# Stepwise mutation of a minibinder against FliN

The target was the flagellar motor switch protein FliN from Dyella: MNEDTVAAEAIATKTQAPEVHPLIKRNLSLLGHVNVALDVVVGQANVSVDRLFSLTKGDVVTLDADMDAPVAIRLDGKIVAMGYLVAVGDQFGVKISEIL

The starting design was a 71-residue minibinder: MERIRRAAERVLRQARRELPGPAFRRFQRNADRLMRIHREMYEEQGIPEDEVLEIAERSFADLRRRALAAL

Folding the sequences together gives this model.
Amino acid sequence: MNEDTVAAEAIATKTQAPEVHPLIKRNLSLLGHVNVALDVVVGQANVSVDRLFSLTKGDVVTLDADMDAPVAIRLDGKIVAMGYLVAVGDQFGVKISEIL
Amino acid sequence: MERIRRAAERVLRQARRELPGPAFRRFQRNADRLMRIHREMYEEQGIPEDEVLEIAERSFADLRRRALAAL
Repeated sequence: MNEDTVAAEAIATKTQAPEVHPLIKRNLSLLGHVNVALDVVVGQANVSVDRLFSLTKGDVVTLDADMDAPVAIRLDGKIVAMGYLVAVGDQFGVKISEIL
Repeated sequence: MERIRRAAERVLRQARRELPGPAFRRFQRNADRLMRIHREMYEEQGIPEDEVLEIAERSFADLRRRALAAL
């Protein structure tokens, strides 16, 4: 069965005449209290295997992203928005610039 | 993707004229990252090219504005 995320797009097959039960497809706004987790990946580092085995506590590995880099916001591996990192008090936040 | 790449190239040419060398190099790295994100939207997630192009045009313009504001 197609797995629908809570990302508000209802996925119904055309066999829904035989048929998705009406209780299952009621109203996505009723799911508004369900929590989902968003992931934000800020960067990657490419290191040689030799460098990897040479790493010790305290070393710094540079990521491939500048501090002002655009980031993708993902739900279950899929990009759902774009933005950039900001500070929110003592925490990171992501300021949304595009929503898919 | 060719349309999206051409949009990025236009903004890169404009930014090259407007930004000092270090700022332009940072802008170029951020633009390359945007291109990777837009490519994934189109090629992996199947978002229609016209929709990705609209996002790309706004994203590159925003990147340019942010780079200029940081001078």

All structures here were predicted, and every judgement of binding was computed from them rather than measured.

1. The R33F/R66E variant was set against the starting design, and its predicted binding was far inferior. Binder R33, on helix 2, had hydrogen-bonded to the backbone of target V41, V42 and P70 and formed a salt bridge with D64, while binder R66, on helix 3, had rested against target Y84. Phenylalanine could not supply those polar bonds, but the variant could not be placed reliably, and neither mutation could be blamed alone.

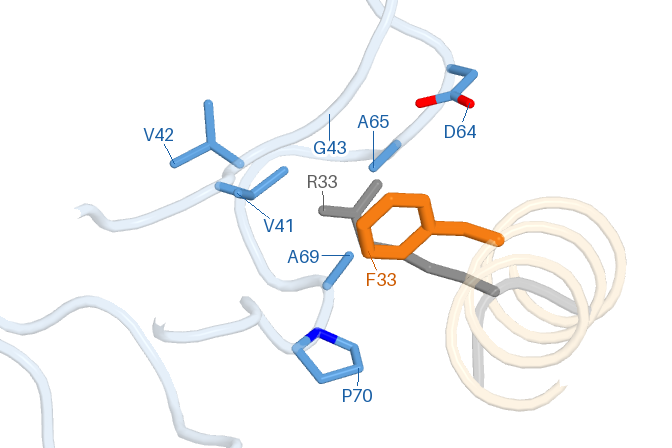
R33F beside target V41, V42, D64 and P70, with the old side chain gray, the new one orange and the target's residues blue. In every panel, a dashed line is a polar contact in that particular model; the description keeps to bonds found in a majority of the models.

2. E40R, R58Y and R66K left the binder's modelled hold far looser than at the start. Binder E40 (helix 2) and R58 (helix 3) had formed salt bridges with target R74 and E98, respectively. No dependable binding arrangement emerged, plausibly because one charge had been reversed and the other removed.

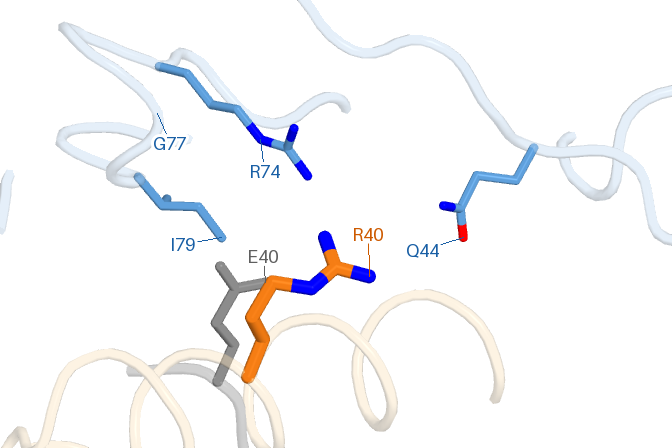
E40R with target R74, G77 and I79.

3. With R26K, L34A and S59Q installed, the design was predicted to be a superior binder, and all three were carried forward. On helix 2, K26 stayed against target D66 and added a salt bridge to D68, while A34 largely withdrew from target P70. On helix 3, Q59 packed against target M82, which serine had only grazed. The new contacts may have outweighed the lost packing.

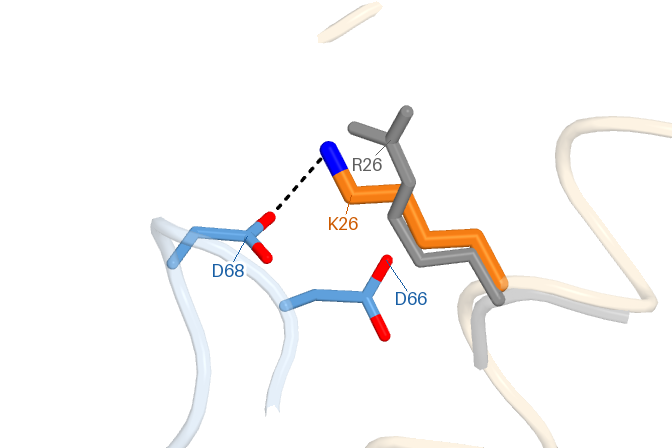
R26K with target D66 and D68.

4. Scoring N30Y and Q59N suggested poorer predicted binding than for the best design so far. Y30 kept a hydrogen bond to target D68 and spread over the surrounding loop, and N59 still met target M82. Binder D62 and L63, however, lost contact with target Y84, so the cost may have arisen along helix 3.

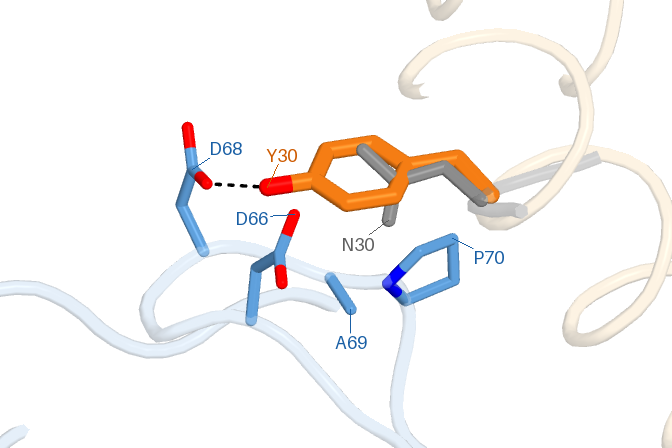
N30Y with target D66, D68, A69 and P70.

5. Under M41L, R58L and L63A, computed affinity went down. On helix 2, L41 retained target I79 and L100 but missed M82, which the longer methionine had reached. L58 touched target E98 without pairing with its charge, and A63 gave up most of leucine's contact with target P70 and Y84. Any of these losses could have contributed.

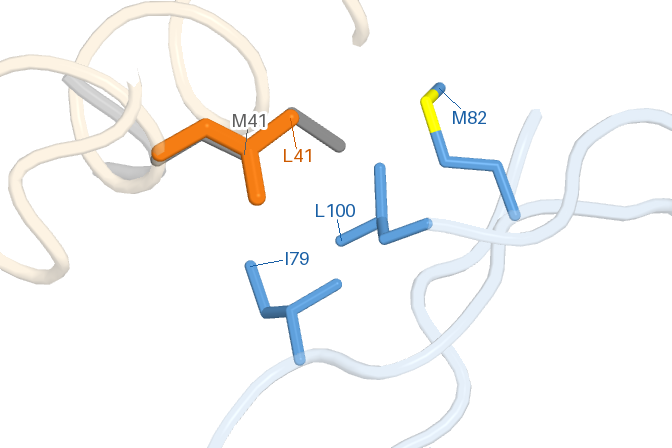
M41L with target I79, M82 and L100.

6. Compared with the best design so far, the E40D/Q59Y/R66H variant showed far inferior predicted binding. D40 preserved the salt bridge to target R74 but no longer reached I79. Y59 covered target P70, M82 and Y84, while binder H66 and L63 disengaged from the target. The large ring may have displaced useful packing by its neighbours.

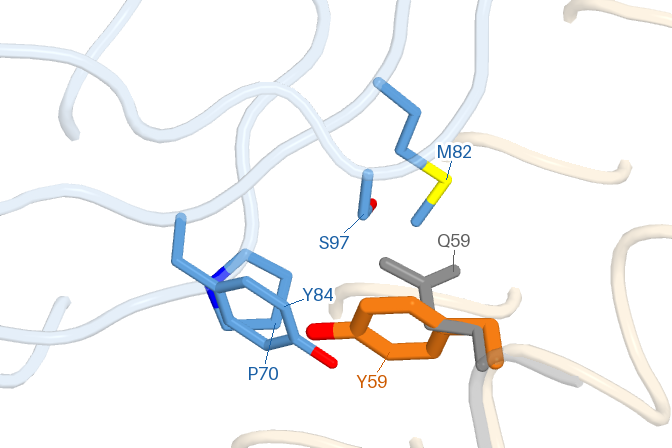
Q59Y with target P70, M82, Y84 and S97.

7. R36F, E40L and D62G loosened the predicted hold greatly. The original side chains had made salt bridges to target D64 and R74 and a hydrogen bond to Y84, respectively. None of the replacements could make those bonds, which may explain why the variant found no convincing position on the target.

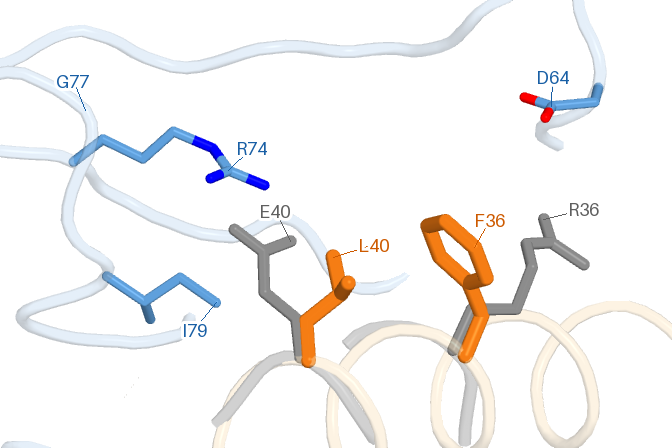
R36F and E40L, laid onto the earlier design's pose, with target D64, R74, G77 and I79.

8. Carrying R29Y and R58L, the design was expected to be a far inferior binder. On helix 2, R29 had paired with target D66, whereas tyrosine lay against target D64 and bonded to its backbone. L58 again forfeited the salt bridge to target E98. Neutral contacts seemed poor substitutes for positive charges facing these acidic residues.

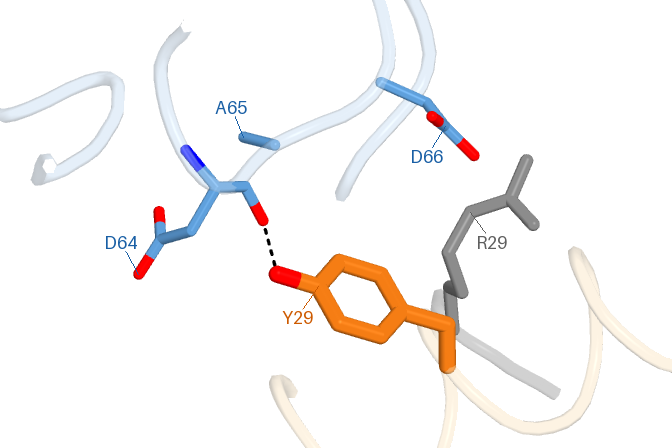
R29Y with target D64, A65 and D66.

9. Modelling R39E and D62L suggested better binding, and both mutations were kept. Binder position 39 had no lasting target contact before or after, and L62, on helix 3, traded a hydrogen bond to target Y84 for glancing contact. Elsewhere, binder Q59 gained a hydrogen bond to target S97, and binder R33 and H38 settled against target P70 and M82, respectively. The benefit was probably indirect.

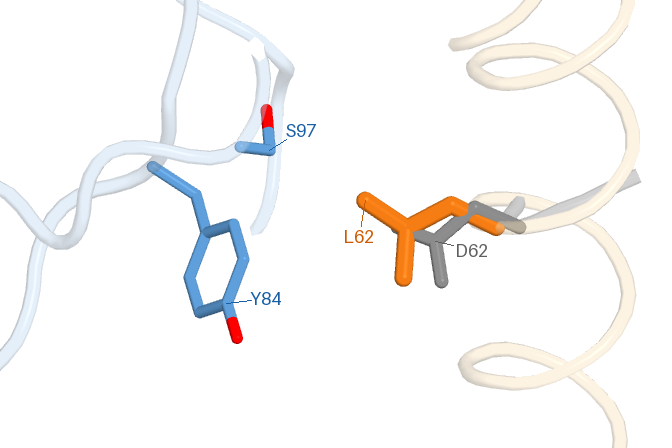
D62L with target Y84 and S97.

10. Under I4V, K26R and H38L, predicted affinity went up, giving a new best design so far. The restored R26 formed salt bridges with both target D66 and D68, where lysine had bridged only D68. V4, on helix 1, lay outside the interface, and L38 only brushed target M82. Arginine's broad charged group offered the likeliest explanation, although it was not tested alone.

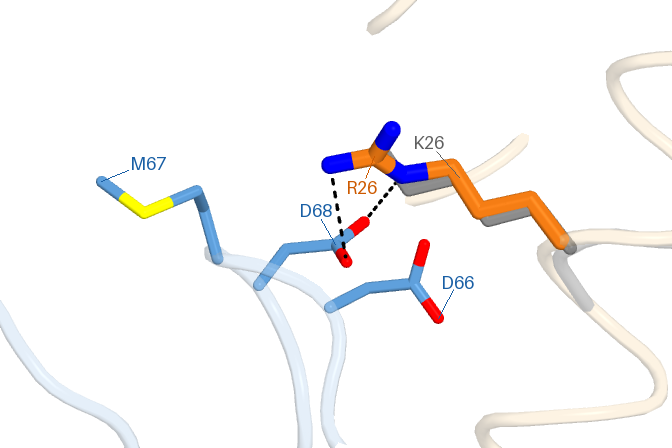
K26R with target D66, M67 and D68.

11. The I37V/I55V/R58M variant was set against that design, and its computed binding was far inferior. On helix 2, the smaller V37 exchanged target V71 for I79, while on helix 3, V55 still touched target E98. M58 also lay against E98 but could not form the salt bridge, perhaps the more serious loss.

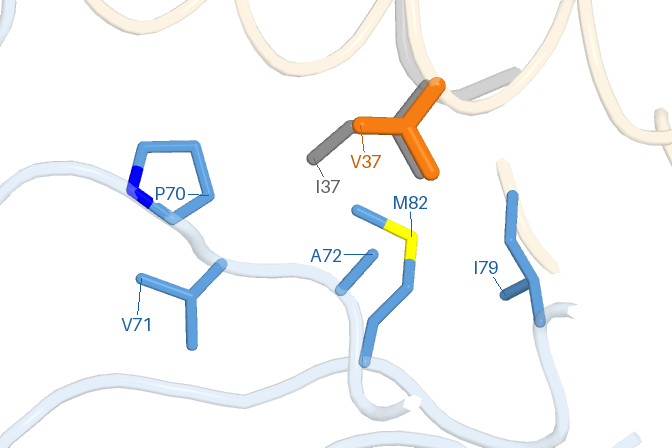
I37V with target V71, A72, I79 and M82.

12. R26K, I47F and R58K left the modelled hold looser. K26 lost the salt bridge to target D66, and binder M41 parted from target M82. F47, in a binder loop, retained target L100, and K58 still paired with target E98. Together with step 10, this suggested that arginine suited position 26 better, and that the gain in step 3 may have come from the accompanying mutations.

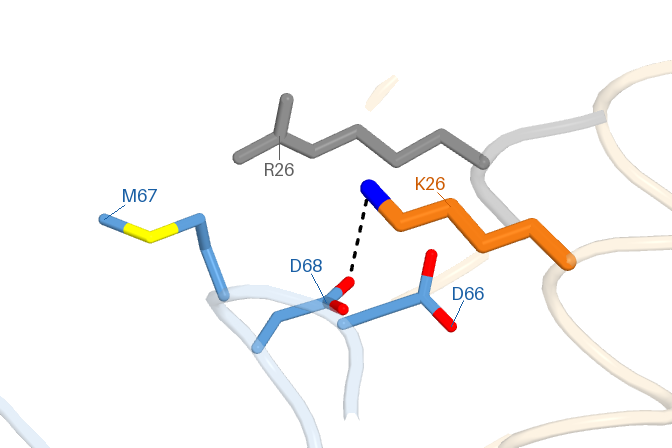
R26K with target D66, M67 and D68.

13. With N30Q, M41L and Q45N installed, the design was predicted to be a much poorer binder. Q30 reproduced asparagine's contacts, but L41 again missed target M82. The shorter N45, on helix 2, kept its hydrogen bond to the backbone of target I79 but stopped packing against that residue. Thinner coverage of this hydrophobic patch may have been responsible.

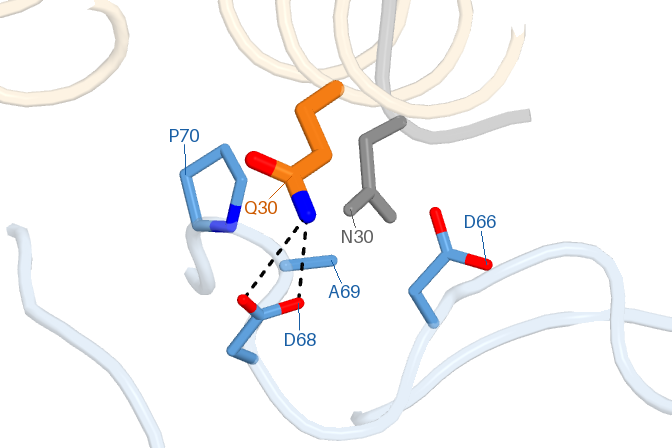
N30Q with target D66, D68, A69 and P70.

14. Scoring R29I and Q59T pointed to far poorer predicted binding. I29 lost the salt bridge to target D66, and nearby binder R26 lost its own to target D68. T59 scarcely reached target M82 and E98 and no longer bonded to S97. Both helices thus appeared to lose anchoring points.

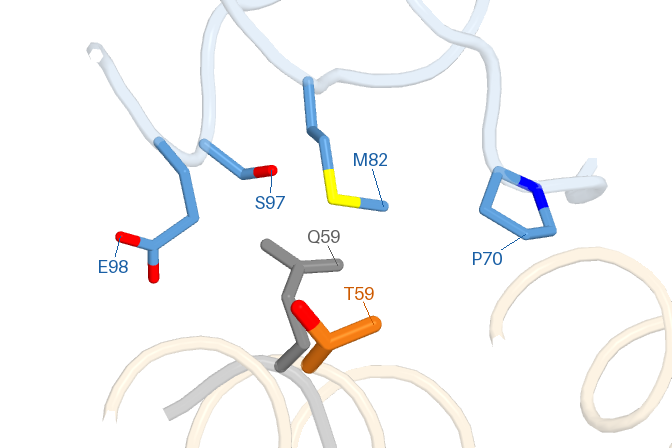
Q59T with target P70, M82, S97 and E98.

15. Under R33Y, I37Y and I47Y, computed affinity held roughly steady, and the mutations were not adopted. Y33 lost arginine's salt bridge and its bonds to the target backbone, but hydrogen-bonded to target D64 and kept the neighbouring packing. Y37 added target I79 to isoleucine's contacts, Y47 retained target L100, and binder R36 paired with target D64. These gains may have offset the losses.

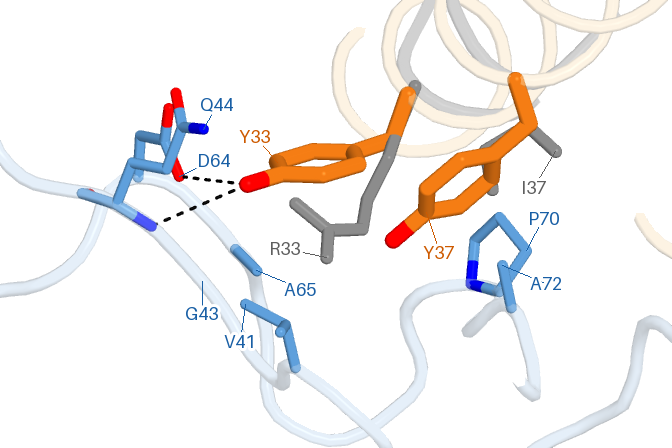
R33Y and I37Y with target V41, D64, A65, P70 and A72.

16. Against the best design so far, the L38F/E40Y/R58Y variant was far inferior in predicted binding. F38 packed against target M82, and Y40 bonded to the backbone of target G77. However, the salt bridges to target R74 and E98 disappeared, as did that between binder R33 and target D64. The new contacts apparently could not replace these charge pairs.

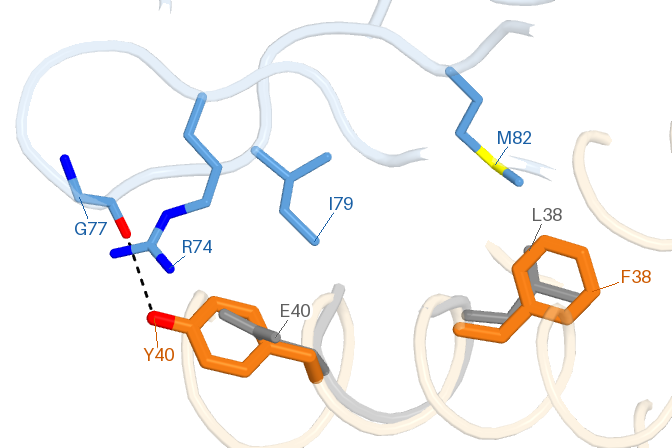
E40Y and L38F with target R74, G77, I79 and M82.

The best design overall came from step 10 and was predicted to bind far better than the start. It carried I4V, L34A, H38L, R39E, S59Q and D62L, with position 26 returned to arginine.

Its sequence was: MERVRRAAERVLRQARRELPGPAFRRFQRNADRAMRILEEMYEEQGIPEDEVLEIAERQFALLRRRALAAL

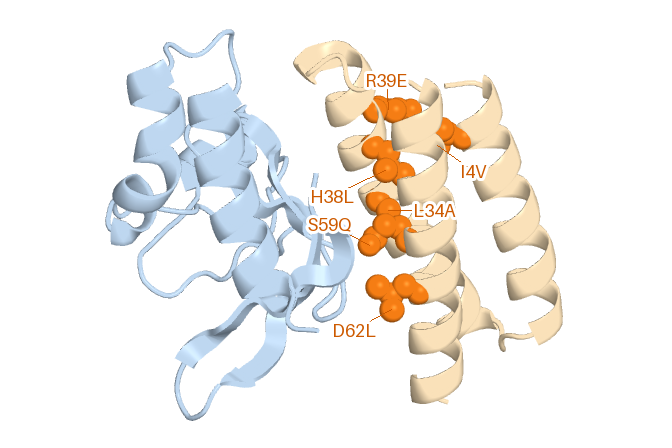
The whole final complex, with the target pale blue, the binder pale orange and the side chains that differ from the start as orange spheres.

Overall, the predictions favored complementary charges around a hydrophobic patch. On helix 2, binder R26, R29 and R33 paired with the target's acidic loop at D64, D66 and D68, supported by a hydrogen bond from binder N30. Binder E40 paired with target R74, and binder R58 with target E98. Nonpolar binder I37, M41 and I47 together covered target V71, A72, I79, M82 and L100. Glutamines at binder positions 45 and 59 combined packing with hydrogen bonds to target I79 and S97, while binder L63 and R66 rested on target P70 and Y84.

The predictions disfavored every variant that replaced binder R29, E40, R58 or R66, or shortened M41, Q45 or Q59, although each verdict rested on mutations made in combination. Tyrosines at binder positions 33, 37 and 47 were tolerated together without benefit. The favored binder therefore kept long charged side chains opposite the target's charges, reached fully across the hydrophobic patch, and avoided trading the salt bridges at positions 29, 40 and 58 for uncharged bulk.